The target is a bacterial endonuclease: MPFHVYILRSESTNRFYIGQTQDLEERLVYHNANYSKSLRNRGPWHLVYKQGYSTRVEAVRRERQIKSWKDRDMIERLVRASR

The starting antibody Fv, numbered sequentially along each chain: VH: DVQLQESGPSLVKPSQTLSLTCSVTGDSFTSYGWSWIRKFPGNRLEYMGYVRKSGSAYYNPSLKSRISITRDTSKNQYYLDLNSVTTEDTATYYCANLLLAYWGQGTLVTVSA VL: DIVLTQSPATLSVTPGNSVSLSCRASQSVDDELHWYQQKSHESPRLLIKAADERVSGIPSRFSGSGSGTDFTLSINSVETEDFGMYFCQQRYSQPTTFGGGTKLEIK

Predicted complex (target, then binder):
């Protein structure tokens, strides 16, 4: 499962960030170094959810689906259920 | 105060393996991984891949069958091997940290018969 | 792969004047577009990350803007030390790619 959908949580703001990637470890380092405006200065960011997929298309579709919820409680339930 | 320096041969013959070493020095090793990048004649840059602190690597798909990036933590060194080179692999090779914030000076490798 | 197209290829400028360098992505990279400077006989130096954040130690005459597919690096009052190559770079999607560069040279 080379592709992942992931959710980060900000320790400082408790905001969520949803993304997809081929390398989670690299993306965490990248985001915590402020290489993205939406995460900039709101670190540290921690991984709280991941789901693997065999194709990029599947991962992008799931990323879009989770983003479409626009509902913090739904995201928190997803994160809790994955523990 | 991290410093990176490339070393290896400046001339390699076609069909051989290009092998380079990146030596890391400094008082902080909070780096999460190390990258190789090359610049062709004409100033085109190509990201080649990286090796993580754990030893696992990512390779640009354009190079995947020919490239290996490895490391030796006891020596603070990491290595590039590029197999089956041609004259089109002539470039200046740079090592850098994972996020490309710190770069070595670069080393020109010419592939010629 | 995401292709980054920089324009113009060469920009001739008299010191003291201001310039803008363009980078266009073949698909959206959100704000994950970074700028590098490479002077003759030097390694690339990171100038701007995340479209508009100057890295520590970079003079305020450098600024970045844009999002999605269209990005600009601006240099107010170009100084003689600014001549060299400028590259944009995206890390939104693997593989990481660079633009073809803009050469900033003295007029």
């Amino acid at each position: 499962m080379p592709f992942h959908v992931y959710i980060l949580r900000s320790e400082s703001t408790n905001r969520f960030y949803i993304g997809q990637t081929q390398d989670l470890e690299e993306r965490l380092v990248y985001h915590n170094a402020n290489y993205s405006k939406s995460l900039r200065n709101r670190g540290p960011w921690h991984l709280v959810y991941k789901q693997g997929y065999s194709t990029r298309v599947e991962a992008v579709r799931r990323e879009r689906q989770i983003k479409s919820w626009k509902d913090r409680d739904m995201i928190e339930r997803l994160v809790r259920a994955s523990r | 105060d991290v410093q990176l320096q490339e070393s290896g041969p400046s001339l390699v013959k076609p069909s051989q393996t290009l092998s380079l070493t990146c030596s890391v020095t400094g008082d902080s090793f909070t780096s999460y991984g190390w990258s190789w990048i090359r610049k062709f004649p004409g100033n085109r840059l190509e990201y080649m891949g990286y090796v993580r602190k754990s030893g696992s690597a990512y390779y640009n798909p354009s190079l995947k069958s020919r490239i290996s990036i490895t490391r030796d933590t006891s020596k603070n060194q990491y290595y590039l091997d590029l197999n089956s080179v041609t004259t089109e692999d002539t470039a200046t090779y740079y090592c850098a940290n994972l996020l490309l914030a710190y770069w070595g000076q670069g080393t020109l490798v010419t592939v010629s018969a | 792969d995401i292709v980054l197209t920089q324009s113009p290829a060469t920009l001739s400028v008299t010191p003291g004047n201001s310039v803008s360098l363009s980078c266009r992505a073949s698909q959206s990279v959100d704000d994950e577009l970074h700028w590098y400077q490479q002077k003759s006989h030097e390694s690339p130096r990171l100038l701007i990350k995340a479209a508009d954040e100057r890295v520590s130690g970079i003079p305020s005459r450098f600024s970045g803007s844009g999002s999605g597919t269209d990005f600009t690096l601006s240099i107010n009052s170009v100084e003689t030390e600014d001549f060299g190559m400028y590259f944009c770079q995206q890390r939104y999607s693997q593989p990481t790619t660079f633009g073809g560069g803009t050469k900033l040279e003295i007029k």

All structures here are computed, and the effect of each substitution is inferred from those predictions rather than measured.

## Step 1: light-chain E53Q/R91M

Light-chain Glu53 forms a salt bridge with target Arg40, and light-chain Arg91 forms one with target Glu26. With both made neutral, computed binding goes down. Gln53 still hydrogen-bonds to Arg40 and Met91 lies against target Tyr30 and Tyr35, but these contacts apparently cannot replace the charge pairs.

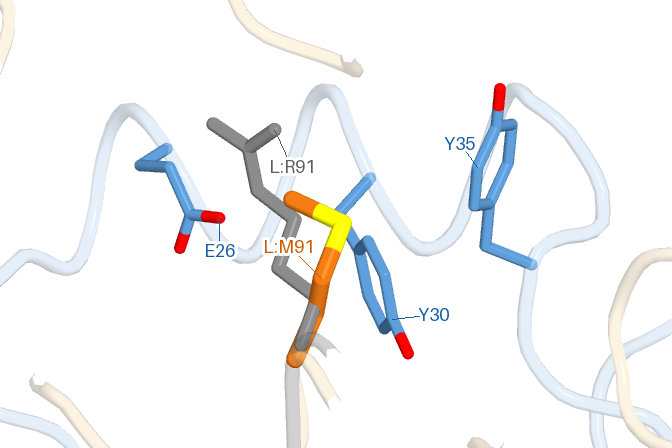
Light-chain R91M near target Glu26, Tyr30 and Tyr35, with the old side chain gray, the new one orange and target residues blue. These views use one predicted model apiece and draw its polar contacts as dashes; the discussion ignores those that don't recur across predictions.

## Step 2: heavy-chain Y50K/L99E

Heavy-chain Tyr50 hydrogen-bonds to target Asp23, while heavy-chain Leu99 nestles against target Val29, Tyr30 and Tyr35. The predicted effect is strongly negative, and no reliable binding pose emerges. Burying a carboxylate in that hydrophobic patch is a plausible cause.

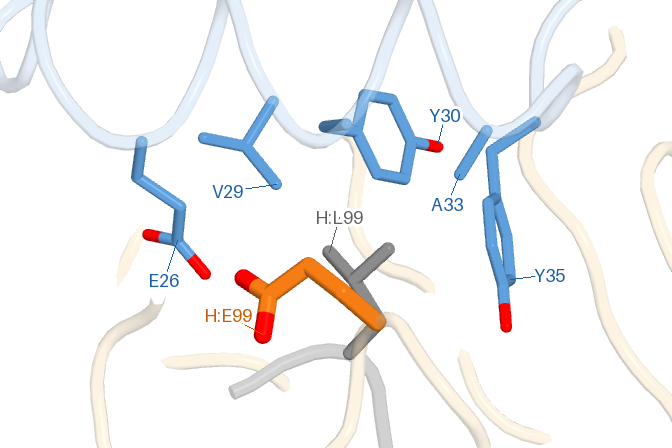
Heavy-chain L99E beside target Val29, Tyr30 and Tyr35.

## Step 3: heavy-chain Y50E, light-chain K49N

Heavy-chain Tyr50 touches target Asp23 and Glu26, and light-chain Lys49, in the framework, hydrogen-bonds to the backbone of target Ala33. The pair is predicted to be damaging. The pose is uncertain, but glutamate may repel the acidic neighbors, and asparagine may be too short to reach Ala33.

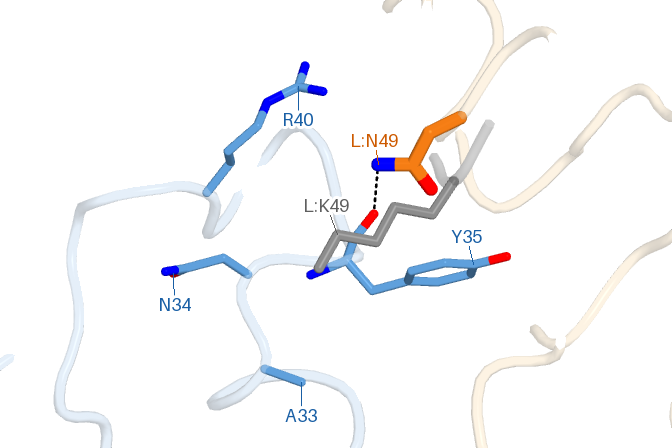
Light-chain K49N near target Ala33, Asn34 and Tyr35.

## Step 4: light-chain D31K/K49Y/R91K/Y92F

Light-chain Asp31, Lys49 and Arg91 engage target Lys37, Ala33 and Glu26 respectively, while light-chain Tyr92 only grazes the target. Computed binding falls steeply, with no dependable pose. Placing lysine beside target Lys37 could contribute, though the four effects cannot be separated.

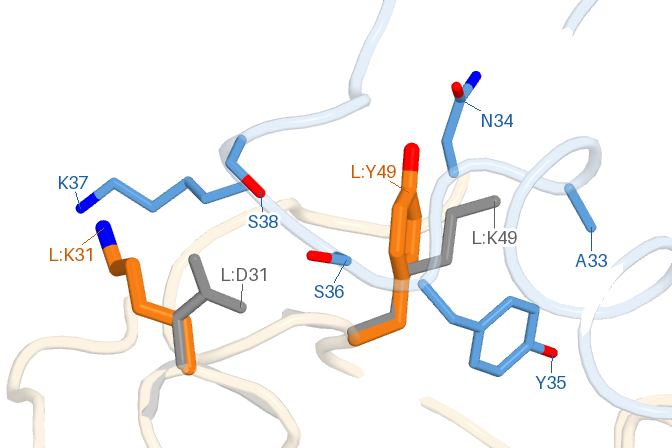
Light-chain D31K/K49Y laid onto the earlier pose, near target Ala33, Tyr35 and Lys37.

## Step 5: heavy-chain Y32N/L99M, light-chain D30K/E53D

Heavy-chain Tyr32 and Leu99 both touch target Val29. Light-chain Glu53 pairs with target Arg40, and light-chain Asp30 has no lasting contact. The predicted effect is positive, and this replaces the starting Fv as the best design so far.

Asn32 and Asp53 preserve those contacts, while Lys30 stays unengaged. Flexible Met99 covers the hydrophobic patch and also reaches target Glu26. Target Glu25 trades its salt bridge with heavy-chain Arg52 for hydrogen bonds with heavy-chain Ser54. A better heavy-chain fit may explain the gain, but no single substitution can take credit.

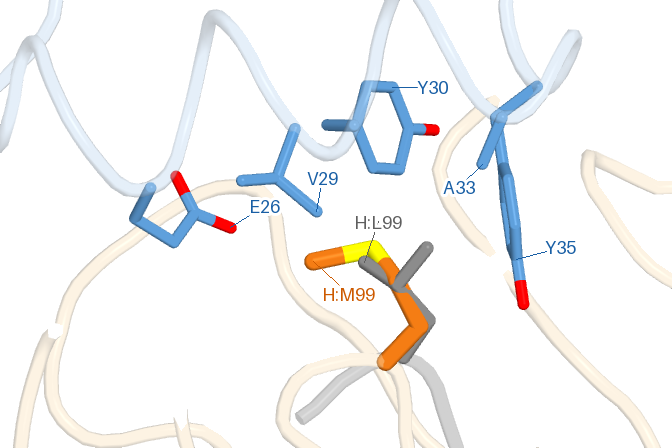
Heavy-chain L99M with target Glu26, Val29, Tyr30 and Tyr35.

## Step 6: heavy-chain N32P, light-chain D52S

Heavy-chain Asn32 rests on target Val29, and light-chain Asp52 pairs with target Lys37. Replacing them is predicted to be very damaging. The Fv cannot be placed reliably; proline may distort CDR-H1, and serine cannot form the salt bridge.

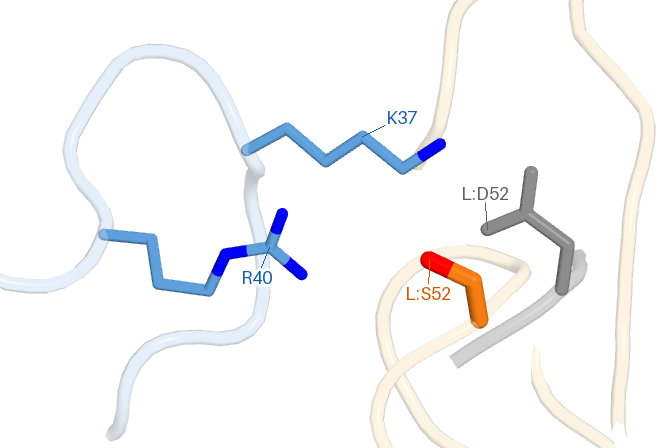
Light-chain D52S near target Lys37 and Arg40.

## Step 7: heavy-chain N32F/G33Y

Aromatic rings replace heavy-chain Asn32, which touches target Val29, and its neighbor Gly33, which makes no consistent contact. Computed binding drops sharply. Tyr33 reaches target Glu25 and Val29, but Phe32 loses contact and heavy-chain Ser54 lets go of Glu25. The added bulk probably disturbs the adjacent loops.

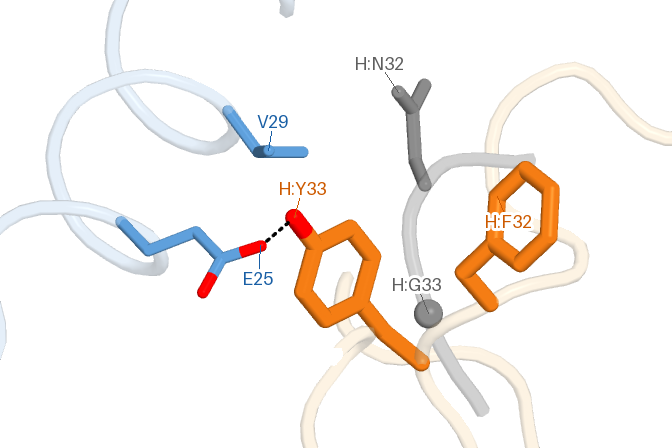
Heavy-chain N32F/G33Y with target Glu25 and Val29.

## Step 8: light-chain E32L/S93D

Light-chain Glu32 forms a salt bridge with target Arg27, while light-chain Ser93 brushes target Gln22 and Arg56. The predicted effect is heavily negative. Leu32 sits against target Tyr30 and Ser36 without that bridge, and Asp93 gains one to Arg56. Heavy-chain Ser54 again loses target Glu25, suggesting a shifted fit, perhaps to accommodate the branched leucine.

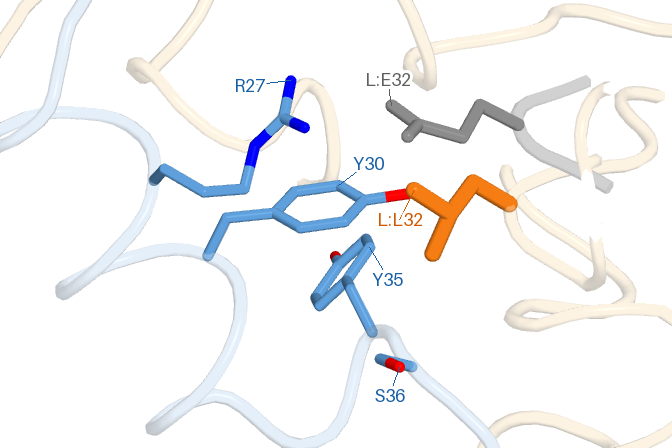
Light-chain E32L beside target Arg27, Tyr30 and Ser36.

## Step 9: light-chain H34P/R91S

Light-chain His34 contacts target Tyr30 and Tyr35, and light-chain Arg91 engages target Glu26, Arg27 and Tyr30. Computed binding goes far down, leaving no trustworthy pose. Serine lacks arginine's reach and charge, and proline may disrupt the local backbone.

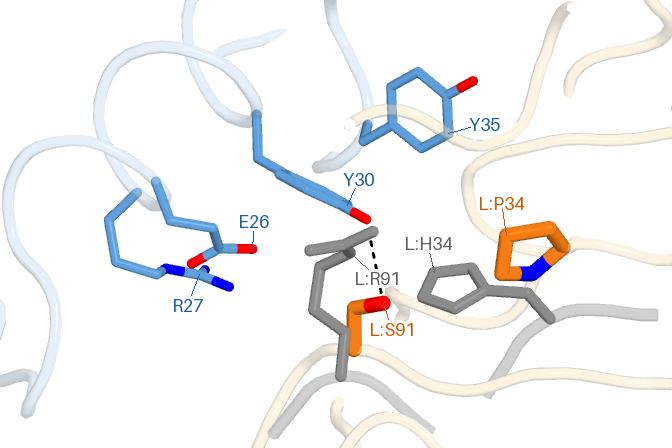
Light-chain H34P/R91S with target Glu26, Arg27, Tyr30 and Tyr35.

## Step 10: heavy-chain M99W, light-chain K49V

Heavy-chain Met99 and light-chain Lys49 both lean on target Tyr35, and the lysine also bonds to the backbone of target Ala33. This combination is predicted to be severely damaging. The pose is unresolved, but tryptophan may overfill the patch, and a valine side chain cannot hydrogen-bond.

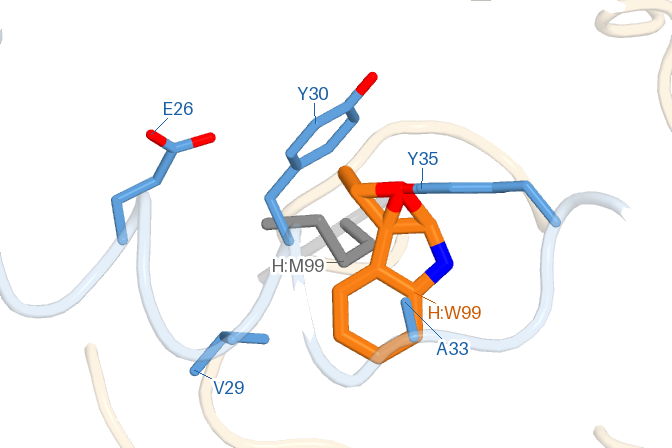
Heavy-chain M99W near target Val29, Tyr30 and Tyr35.

## Step 11: heavy-chain N32R/R52F/S54G, light-chain D53Q

Heavy-chain Asn32, Arg52 and Ser54 contact target Val29, Asp23 and Glu25 respectively, and light-chain Asp53 pairs with target Arg40. A large fall in computed binding follows. Arg32, Phe52 and Gln53 still touch the target, but their predecessors' salt bridges to Asp23 and Arg40 vanish, as do the serine's hydrogen bonds. Those polar losses are the likely cost.

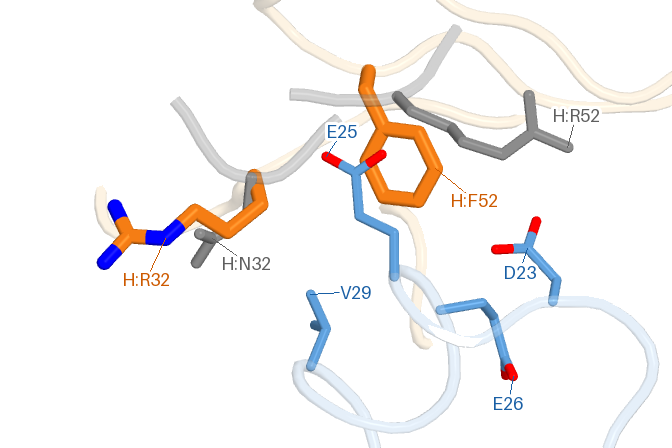
Heavy-chain N32R/R52F with target Asp23, Glu25, Glu26 and Val29.

## Step 12: heavy-chain Y50R, light-chain E32A

Heavy-chain Tyr50 hydrogen-bonds to target Asp23, and light-chain Glu32 pairs with target Arg27. The change is predicted to be advantageous, and both substitutions carry forward.

Arg50 makes a salt bridge with Asp23 and lies against target Glu26, a plausible match for this acidic patch. Ala32 only skims target Tyr30, so the Arg27 bridge appears dispensable here. Light-chain His34 gains a hydrogen bond to Tyr30, and light-chain Leu46 and Lys49 pick up target Tyr35 and Asn34, perhaps because alanine lets the surfaces settle closer.

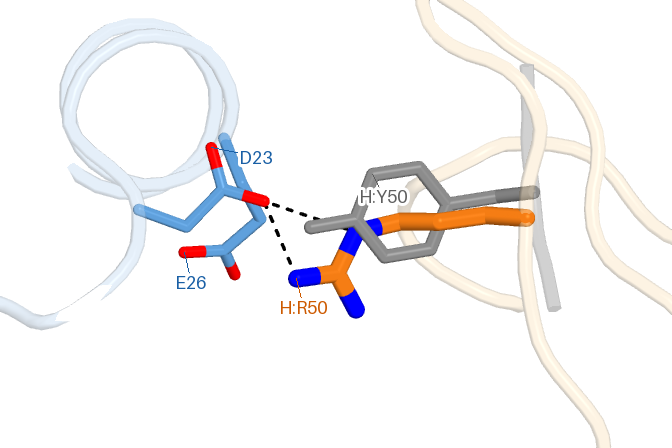
Heavy-chain Y50R beside target Asp23 and Glu26.

## Step 13: heavy-chain L98F, light-chain D31S

Heavy-chain Leu98 sits against target Glu26 and Val29, while light-chain Asp31 hydrogen-bonds to the backbone of target Lys37. Together the replacements have a strongly negative predicted effect. Ser31 loses that bond. Phe98 keeps leucine's partners, but heavy-chain Lys53 and Ser54 lose backbone hydrogen bonds with target Glu25, possibly because the ring nudges the target away.

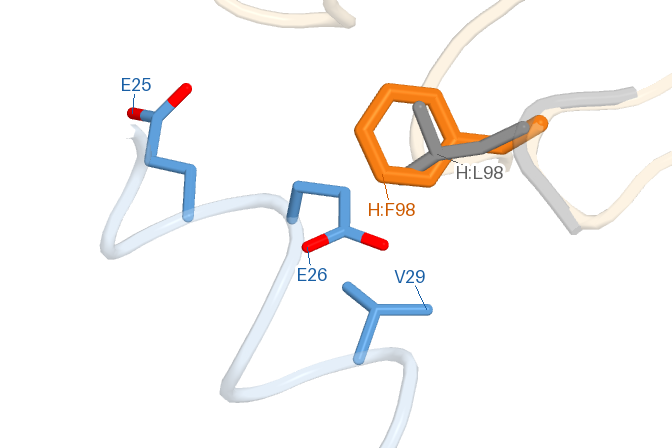
Heavy-chain L98F with target Glu25, Glu26 and Val29.

## Step 14: heavy-chain L98Y, light-chain A50T

Heavy-chain Leu98, against target Glu26 and Val29, changes along with light-chain Ala50, which lightly touches the target loop around Ser36. Computed binding declines steeply. Tyr98 keeps the same partners and Thr50 adds a bond to the backbone of target Tyr35. Yet the same backbone bonds with target Glu25 disappear, again suggesting that a ring fits poorly at heavy-chain 98.

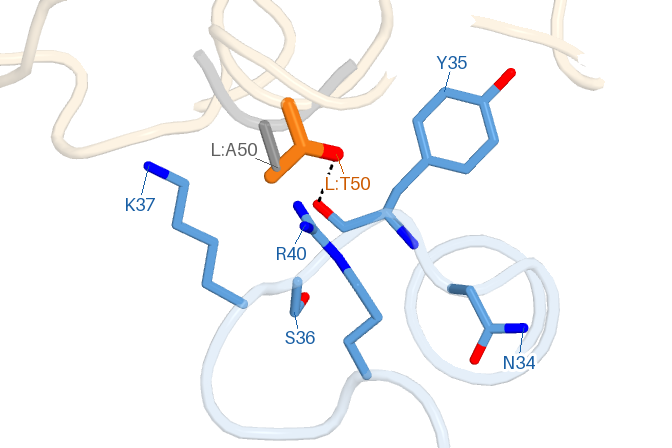
Light-chain A50T near target Tyr35, Ser36 and Lys37.

## Step 15: light-chain S93D/Q94L

In the best design so far, light-chain Ser93 hydrogen-bonds to target Arg56, and light-chain Gln94 makes a backbone hydrogen bond with target Gln22. Computed binding goes up, and both substitutions are kept. Asp93 forms a salt bridge with Arg56, while Leu94 touches Gln22 without the bond. The charge pair probably helps, although it was not enough alongside Leu32 in step 8.

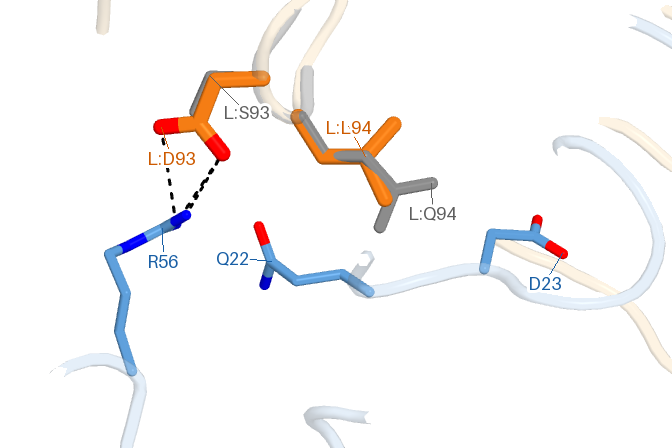
Light-chain S93D/Q94L with target Gln22, Asp23 and Arg56.

## Step 16: heavy-chain R52K/A101F

Heavy-chain Arg52 pairs with target Asp23, and heavy-chain Ala101 just reaches target Tyr35. The substitutions are predicted to be highly damaging, and no convincing pose remains. Lysine keeps the charge but may miss arginine's geometry, or phenylalanine may crowd Tyr35.

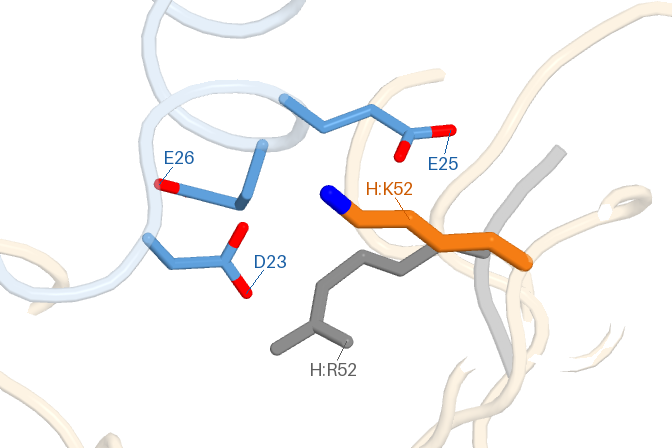
Heavy-chain R52K laid onto the earlier pose, near target Asp23, Glu25 and Glu26.

## Step 17: heavy-chain M99V, light-chain A50E

Heavy-chain Met99 spans target Glu26, Val29, Tyr30 and Tyr35, while light-chain Ala50 rests against target Ser36. The predicted effect is sharply negative. Without a clear pose the cause is uncertain: valine may be too short, or glutamate too large.

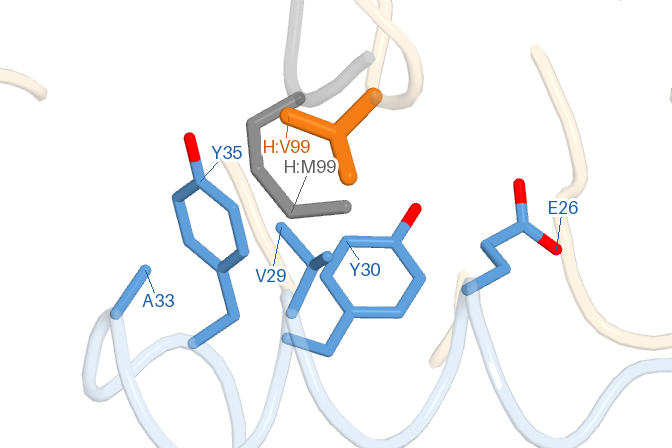
Heavy-chain M99V beside target Glu26, Val29, Tyr30 and Tyr35.

## What this target wants

The best design overall comes from step 15, with computed binding far above the start. It carries heavy-chain Y32N/Y50R/L99M and light-chain D30K/E32A/E53D/S93D/Q94L.

Its sequence: VH: DVQLQESGPSLVKPSQTLSLTCSVTGDSFTSNGWSWIRKFPGNRLEYMGRVRKSGSAYYNPSLKSRISITRDTSKNQYYLDLNSVTTEDTATYYCANLMLAYWGQGTLVTVSA VL: DIVLTQSPATLSVTPGNSVSLSCRASQSVKDALHWYQQKSHESPRLLIKAADDRVSGIPSRFSGSGSGTDFTLSINSVETEDFGMYFCQQRYDLPTTFGGGTKLEIK

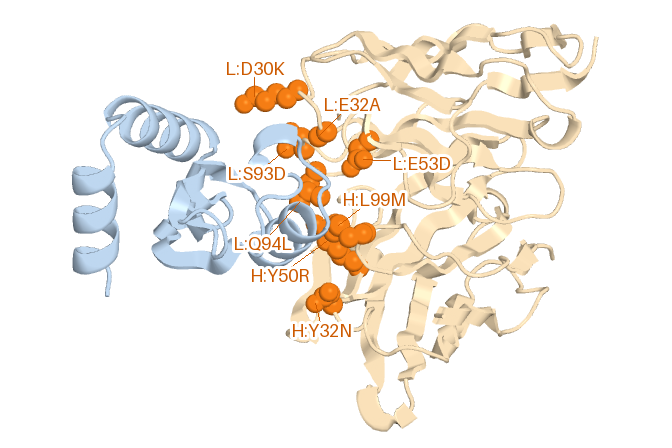
The final complex, with the target pale blue, the binder pale orange and changed side chains as orange spheres.

Because substitutions always came in groups, preferences at single positions remain inferences. The predictions favor matched charges on both sides of a hydrophobic patch. Arginines at heavy-chain 50 and 52 and light-chain 91 meet target Asp23 and Glu26, while aspartates at light-chain 52, 53 and 93 meet target Lys37, Arg40 and Arg56.

For the patch itself, target Val29, Tyr30 and Tyr35, they favor medium-sized nonpolar side chains, heavy-chain Leu98 and Met99, supported by light-chain His34 and Lys49. Small residues suit light-chain 32 and 50. The favored designs also keep hydrogen bonds from heavy-chain Ser54 to target Glu25 and from light-chain Asp31 to target Lys37.

The predictions disfavor aromatic rings at heavy-chain 33, 98, 99 and 101, acids at heavy-chain 50 and 99, and prolines at heavy-chain 32 and light-chain 34. Extra contacts alone are no guarantee: every variant that gained some while losing hydrogen bonds between CDR-H2 and target Glu25 is predicted to bind much less well.